Q: What chemical problem does this site on glutathione peroxidase pose for a minibinder?

A: Its helices and loops mix exposed hydrophobic side chains with glutamates and arginines, so a binder must cover greasy patches while accommodating charges of both signs. All structures and binding effects here are model predictions, with no assay behind them.

Q: The target sequence is: MPTLPPLKVKRADGSQMDLAECRGKLLLLVNTASECGYTRQYAGLQELHEMFGPDRLVVLAFPCNQFGNQEPGSEAEIAAFCESRFAIRFPLMAKVDVNGPDADPLWRWLTLADSEWPQPVKWNFTKFLLDRQGRLVKRYEPVVEPWEIAEDIRALLPAR

The starting binder, our initial working design, is: PPGRLFGDEYTEEDIEESRRRMRRRERFFQNHPELSRAFERTEAIEQRLFEEMLEAYEAQRRR

Computed backbone of the complex, before any changes:
């Protein structure tokens, strides 16, 4: 299983986050949209943050406009929406492409990490769970509610 | 792709699917009482979103 390479990602406010600083914690990486039927899942993502974060789990939301044009807004507009509708307290990232020639390096890695062949993201709210060593453990299709992931997260955390 | 949360037309199937999701979520938290603080905070949001969906559905039927 390949390990997450040294990568930096950009927050919605333009600041950088070094993913190496998340070593020792689980990562749940999600491509998101504000105008999707799955947008309600932001509430469940916040639930996971409250259950396990920020000491054991880091949830990162990556806005992406590649599926149905369902994320047309600016980073500022997206952040305001997430705050007002869902009171999100986990990091919201800058908007990225997840597929294609301009895909963010993290998402290019994610789509290759558990397969000999590229496995493109297929829709909004696809989730990727990485273990404490930065290895991709599981990919969840959009229909999987965030609370359904809680048991997989608990299984990857150290015993008390 | 699934329908949009905002601005799209809803079907009766969307309403029923949403009810089933809310029931499954409620049952999960009943079986995991150690997670009840997370549930209580987000339950209000989930309920409000469902009520908005119902209002939109009813409004579109009256057009």
């Amino acid at each position: 299983m390949p390990t997450l390479p040294p990568l930096k990602v950009k927050r919605a406010d333009g600041s950088q986050m070094d993913l190496a600083e998340c070593r020792g914690k689980l990562l749940l990486l999600v491509n998101t949209a504000s105008e999707c039927g799955y947008t309600r899942q932001y509430a469940g993502l916040q639930e996971l943050h409250e259950m396990f974060g920020p000491d054991r789990l880091v949830v990162l939301a990556f806005p992406c406009n590649q599926f149905g044009n369902q994320e047309p807004g600016s980073e500022a507009e997206i952040a305001a929406f997430c705050e007002s509708r869902f009171a999100i307290r986990f990091p919201l990232m800058a908007k990225v492409d997840v597929n294609g020639p301009d895909a963010d390096p993290l998402w290019r890695w994610l789509t290759l990490a558990d397969s000999e062949w590229p496995q493109p993201v297929k829709w909004n709210f696809t989730k990727f769970l990485l273990d404490r060593q930065g290895r991709l453990v599981k990919r969840y299709e959009p229909v999987v509610e965030p609370w359904e992931i809680a048991e997989d997260i608990r299984a990857l955390l150290p015993a008390r | 792709p699934p329908g949009r949360l905002f601005g799209d037309e809803y079907t009766e199937e969307d309403i029923e699917e949403s009810r089933r999701r809310m029931r499954r979520r409620e049952r999960f938290f009943q079986n995991h009482p150690e997670l009840s603080r997370a549930f209580e905070r987000t339950e209000a949001i989930e309920q409000r979103l469902f009520e908005e969906m119902l209002e939109a559905y009813e409004a579109q039927r009256r057009r």

In the model, does the binder substitution Leu5→Met tighten or loosen the complex?

A: Neither, so leucine stays. In the binder's opening loop, Leu5 packs against target Thr39 and Arg40 and shares a backbone hydrogen bond with Cys36. Methionine only grazes target Gln70, suggesting those contacts are dispensable.

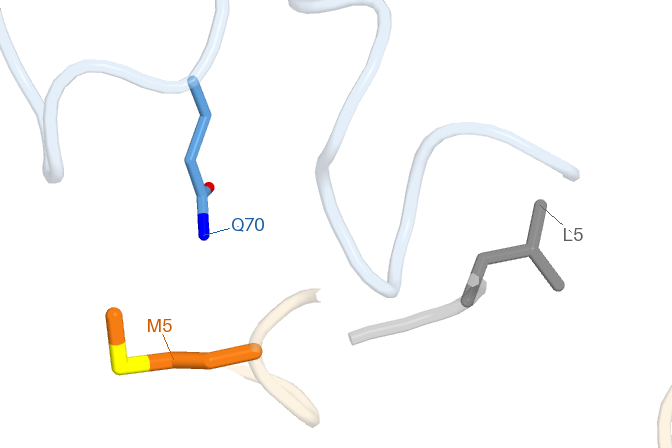
Leu5→Met near target Gln70, with the old side chain gray, the new one orange and target residues blue. These views use one predicted model apiece and draw its polar contacts as dashes; the text counts only contacts that most of the models share.

Q: Does Arg48→Asn tend to improve or spoil binding?

A: It is predicted to do neither and is dropped. In the second helix, binder Arg48 hydrogen-bonds to the backbone of target Arg85 but brings two positive charges together. Asparagine removes both interactions, which may cancel out.

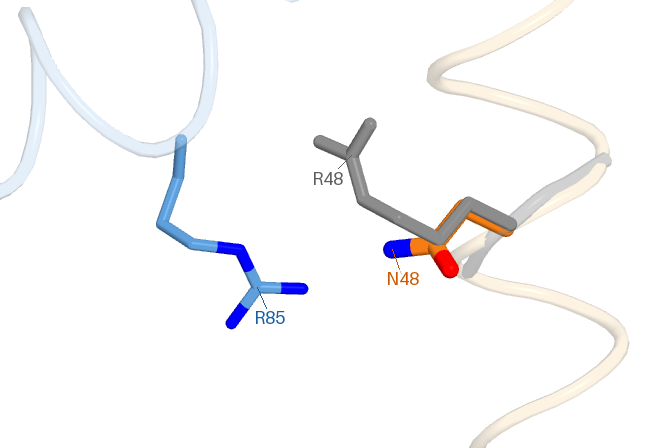
Arg48→Asn beside target Arg85.

Q: Does the Phe29→Pro candidate retain less affinity than the working design?

A: Yes, predicted affinity falls, so it is discarded. This first-helix position loses its packing against target Glu47 and Met51. Proline also lacks a backbone amide hydrogen and probably disturbs the helix.

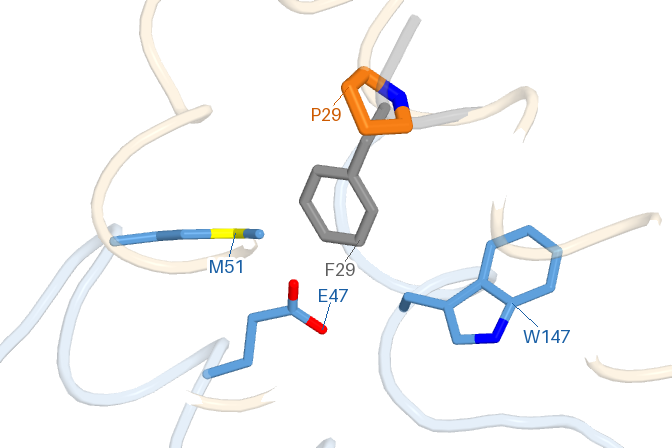
Phe29→Pro with target Glu47, Met51 and Trp147.

Q: Does Leu5→Lys weaken binding?

A: No, modelled binding looks unaffected, and leucine stays. Lysine trades leucine's contacts for packing against target Gln70 and a hydrogen bond to the Gly68 backbone. The loop seems to have comparable alternative placements.

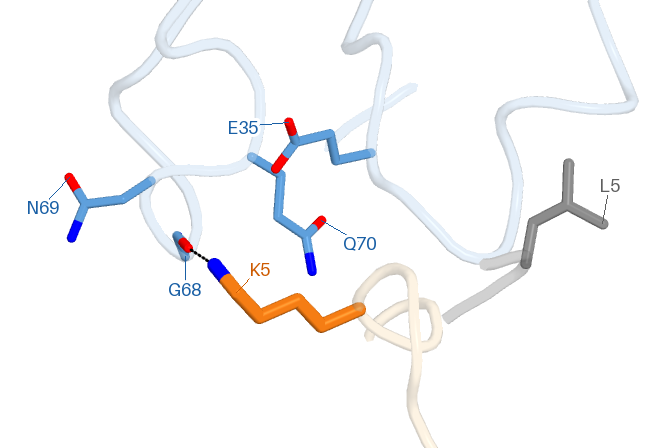
Leu5→Lys with target Glu35, Gly68, Asn69 and Gln70.

Q: Does Arg48→Glu tighten or loosen the complex?

A: It tightens the modelled complex and enters the working design. Glutamate gives up the hydrogen bond to target Arg85 and finds no lasting partner. Since neutral asparagine brings no gain, longer-range attraction to that arginine may contribute. Contacts also shift elsewhere, with binder Phe39 settling against target Gly44 and Glu47.

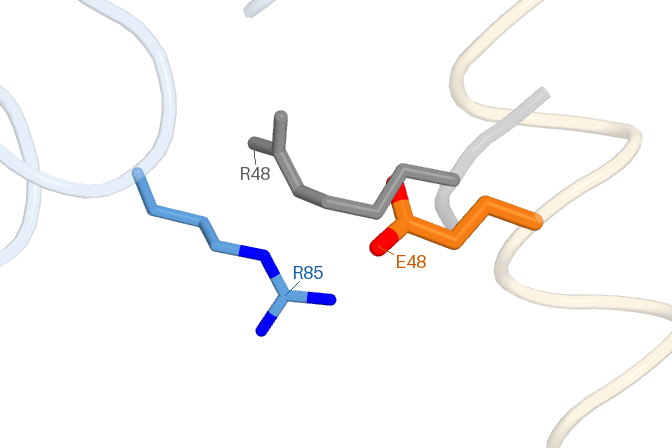
Arg48→Glu beside target Arg85.

Q: Is Arg25→Pro likely to improve or spoil binding?

A: It is predicted to spoil it severely, so arginine stays. Binder Arg25 lies against target Trp147, whereas the proline candidate cannot be placed reliably on the target. Disruption of the first helix is a plausible cause.

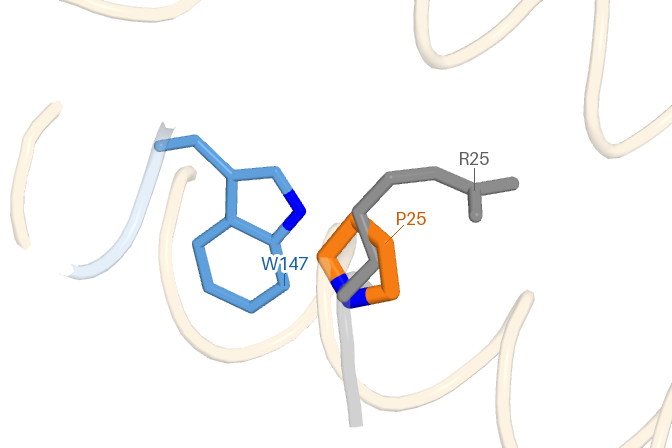
Arg25→Pro beside target Trp147.

Q: Does Phe29→Ile leave less affinity than the working design has?

A: No, the candidate holds more in the model, and Ile29 is carried forward. Phenylalanine by now rests against target Trp147, while isoleucine makes no persistent contact. The benefit may be indirect: binder Arg24 regains packing against target Trp147, and binder Arg25 recovers a salt bridge with target Glu47. Proline's cost here therefore probably reflects its backbone more than the missing ring.

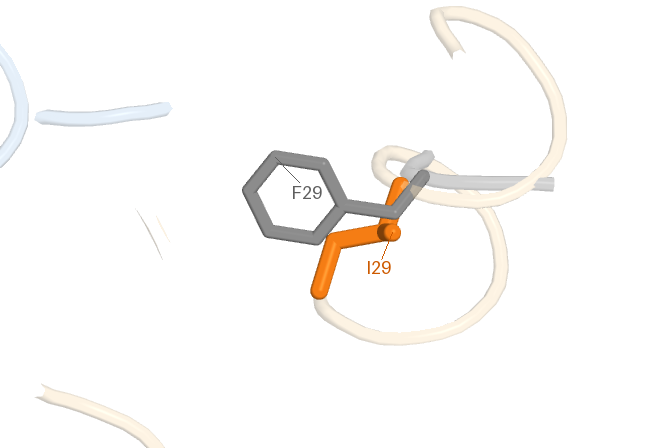
Phe29→Ile, with no target residue near enough to draw.

Q: Does His32→Arg weaken binding?

A: Yes, predicted binding drops sharply, and histidine stays. From the loop between the helices, binder His32 hydrogen-bonds to target Glu151. Arginine makes a salt bridge there but approaches target Arg154, which loses its bridge to binder Glu34. The new charge pair apparently costs more than it earns.

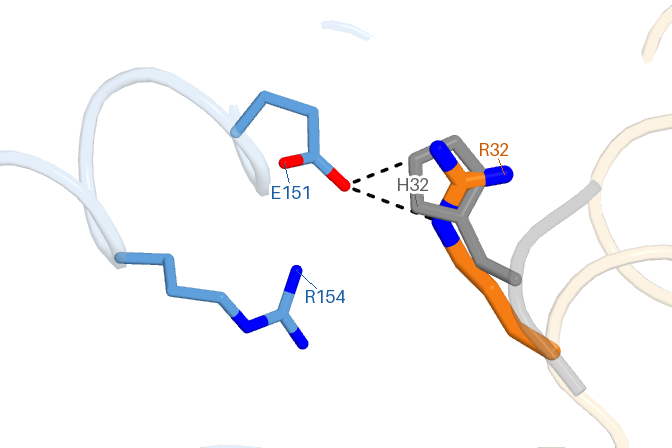
His32→Arg with target Glu151 and Arg154.

Q: On the current working design, does Leu5→Met tighten or loosen the complex?

A: Neither, by prediction, so it is set aside. Leucine now only brushes target Glu35, and methionine's packing against target Gln70 brings no evident advantage.

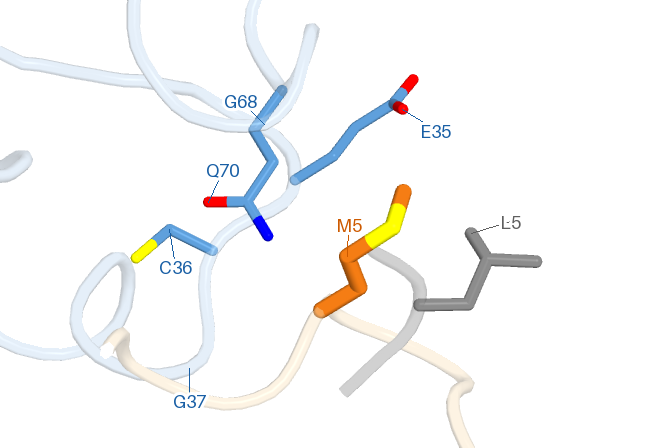
Leu5→Met with target Glu35, Cys36, Gly37, Gly68 and Gln70.

Q: Does Phe39→Leu tend to help or harm binding?

A: It harms predicted binding greatly and is rejected. From the second helix, binder Phe39 spans target Glu47, Met51 and Trp147. Leucine reaches only Glu47, suggesting that hydrophobicity cannot replace the ring's breadth. Binder Arg21 also loses its salt bridge with target Glu145.

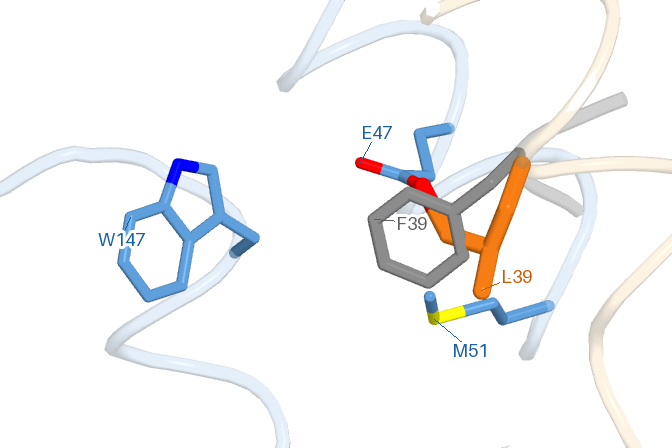
Phe39→Leu with target Glu47, Met51 and Trp147.

Q: Does the Phe28→Tyr candidate retain less affinity?

A: No, computed affinity is about the same, and phenylalanine stays. Either ring packs from the first helix against target Trp147. Tyrosine adds a hydrogen bond to target Glu151, perhaps offset by loss of the salt bridge between binder Glu34 and target Arg154.

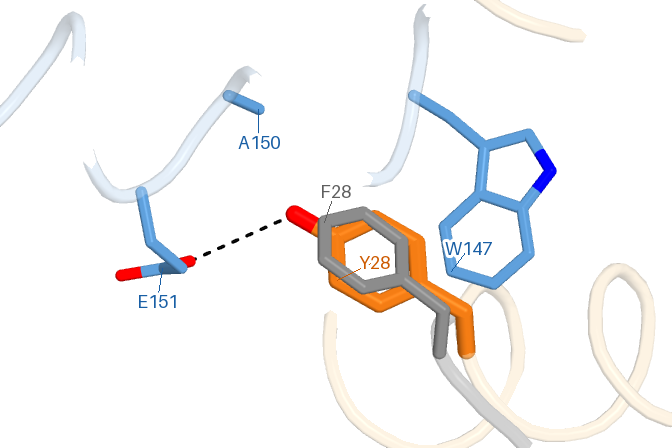
Phe28→Tyr with target Trp147, Ala150 and Glu151.

Q: Does Phe39→Lys weaken binding?

A: Yes, in the model it does, so the ring stays. Lysine skims target Glu47 and abandons Met51 and Trp147. Even with a glutamate nearby, a flexible, positive side chain seems a poor exchange for aromatic packing.

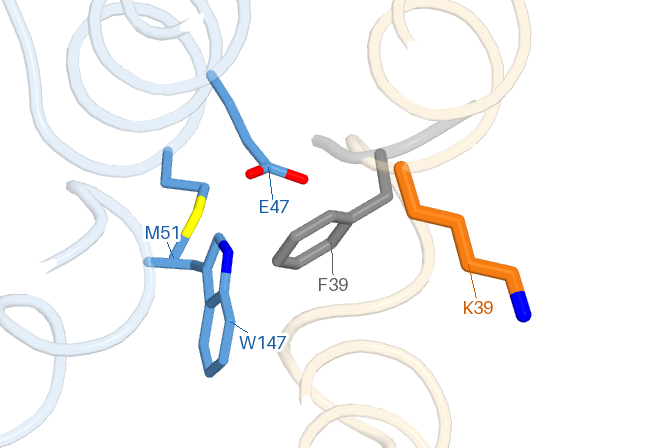
Phe39→Lys with target Glu47, Met51 and Trp147.

Q: Is the complex tighter or looser with Phe6→Leu?

A: Its predicted strength is about the same, so the working design stands. In the opening loop, binder Phe6 scarcely meets target Cys36, and leucine has no stable contact. There appears to be little to lose.

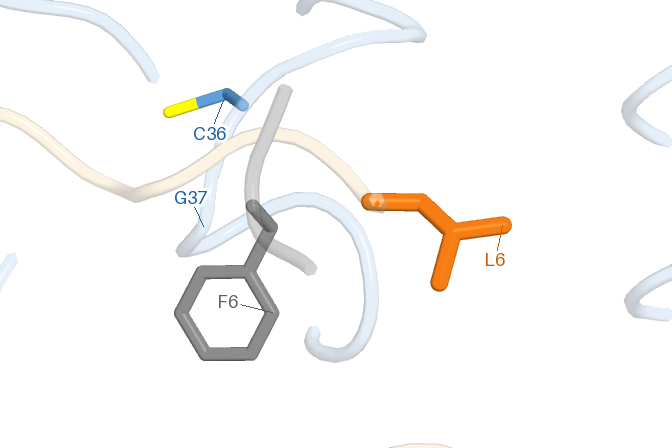
Phe6→Leu near target Cys36 and Gly37.

Q: Does Leu35→Ala improve or spoil binding?

A: It seems to do neither in the model and is not kept. Alanine, early in the second helix, still touches target Met51 as leucine does. That may explain the tolerance, although binder Ala38 loses its own contact with that methionine.

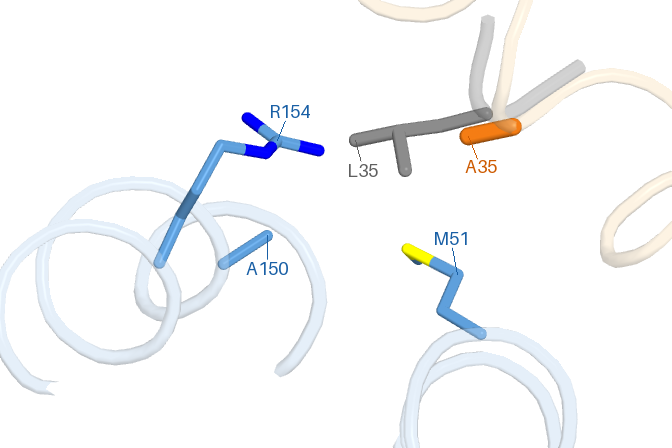
Leu35→Ala with target Met51, Ala150 and Arg154.

Q: Does the Phe39→Val candidate hold less affinity than the working design?

A: Yes, it is expected to hold less and is discarded. Valine keeps the contact with target Glu47 but misses Met51 and Trp147. Leucine and lysine lose the same partners, which supports a need for the ring's reach.

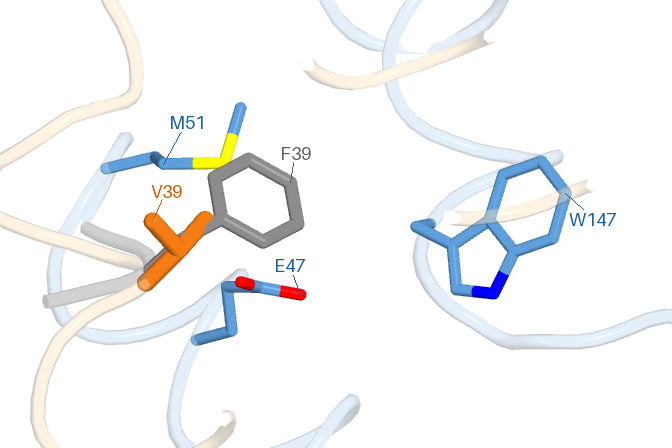
Phe39→Val with target Glu47, Met51 and Trp147.

Q: Does Arg4→Asn weaken binding?

A: No, predicted binding looks unaffected, and arginine stays. This loop position exchanges a glancing contact with target Gln70 for one with Gly37, so neither side chain seems to contribute much.

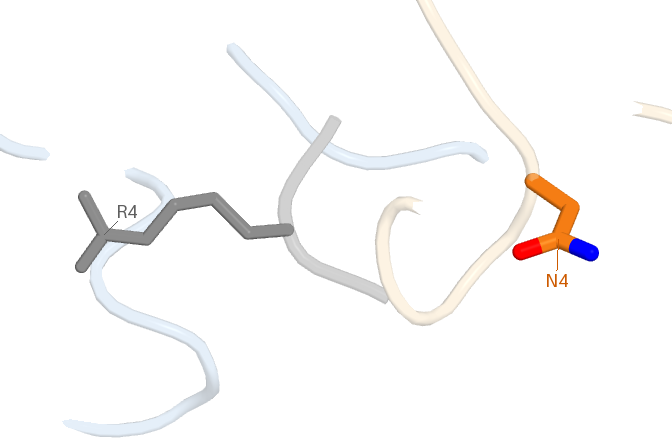
Arg4→Asn, with no target residue close enough to show.

Q: Does Ala38→Asn tighten or loosen the complex?

A: It loosens the modelled complex, so alanine stays. Its methyl group on the second helix nestles against target Glu50 and Met51, while asparagine only grazes Glu50. A larger, polar group probably fits poorly, and asparagine is also less favorable in helices.

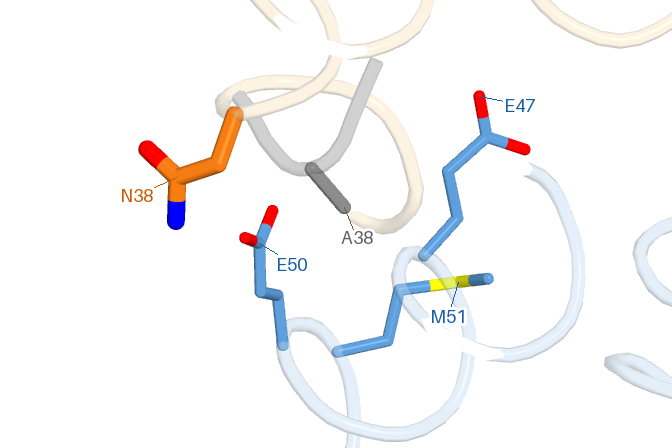
Ala38→Asn with target Glu47, Glu50 and Met51.

Q: Does Pro2→Leu tend to improve or spoil binding?

A: It improves predicted binding and joins the working design. In the opening loop, proline rests against target Tyr38. Leucine instead packs against target Ser34, Gly73 and Glu77, and its backbone hydrogen-bonds to target Glu35. A longer side chain and a freed backbone amide may together anchor the loop.

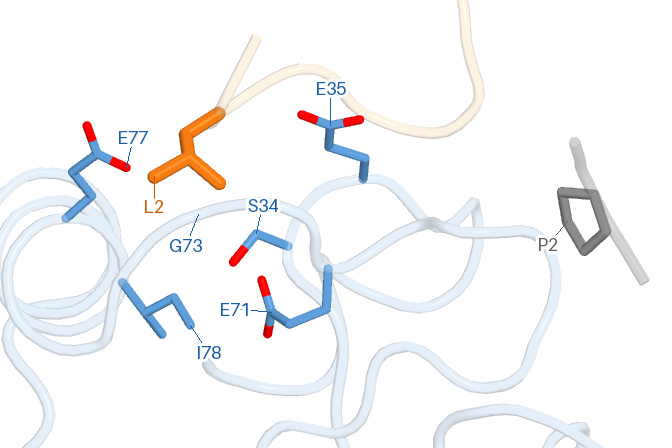
Pro2→Leu with target Ser34, Glu35, Gly73 and Glu77.

Q: With Leu2 in the binder, does Phe28→Tyr leave less affinity?

A: Yes, computed affinity falls, so phenylalanine stays. Tyrosine keeps the packing against target Trp147, and the bridge from binder Glu34 to target Arg154 again disappears. This time no hydrogen bond forms with target Glu151, which may leave that loss uncompensated.

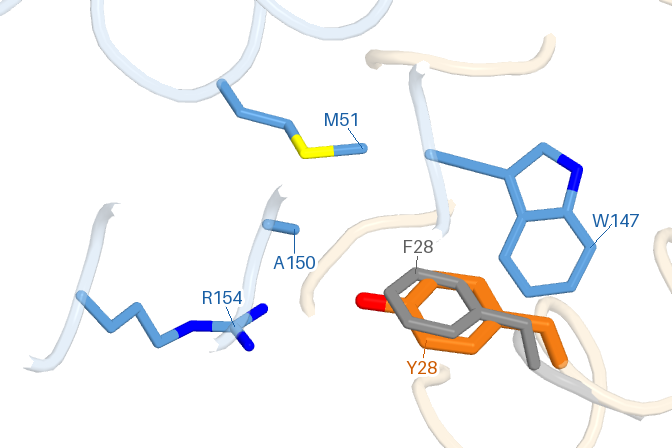
Phe28→Tyr with target Met51, Trp147, Ala150 and Arg154.

Q: Which design comes out best overall?

A: The one carrying Pro2→Leu + Phe29→Ile + Arg48→Glu. It is predicted to bind far better than the start, with a confidently modelled interface.

Its sequence is: PLGRLFGDEYTEEDIEESRRRMRRRERFIQNHPELSRAFERTEAIEQELFEEMLEAYEAQRRR

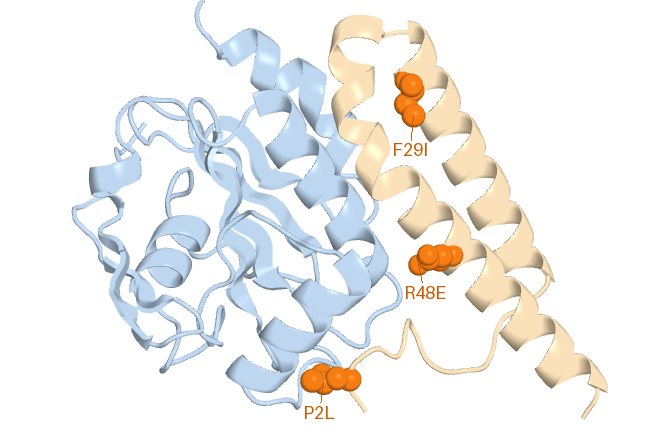
The whole final complex, with the target pale blue, the binder pale orange and the side chains from Pro2→Leu + Phe29→Ile + Arg48→Glu as orange spheres.

Q: What does this target want from a binder?

A: The predictions favor a broad aromatic ring at binder position 39, spanning target Glu47, Met51 and Trp147, with a small alanine beside it at 38. Binder Phe28, Arg24 and Arg25 also cover target Trp147. Around this patch, binder Arg21, Arg24, Arg25 and Glu34 pair with target Glu145, Glu148, Glu47 and Arg154, respectively, while binder His32 supplies a hydrogen bond.

They also favor leucine at binder position 2 for loop packing, isoleucine at 29 and a negative charge at 48, though the latter two make no lasting target contact. Binder positions 4, 5, 6 and 35 tolerate the substitutions tried.

They disfavor proline within the binder's first helix, arginine at 32 near target Arg154, asparagine at 38, and leucine, valine or lysine at 39. Tyrosine at 28 is neutral at best, and its changing outcome shows why a substitution needs judging again whenever the working design changes.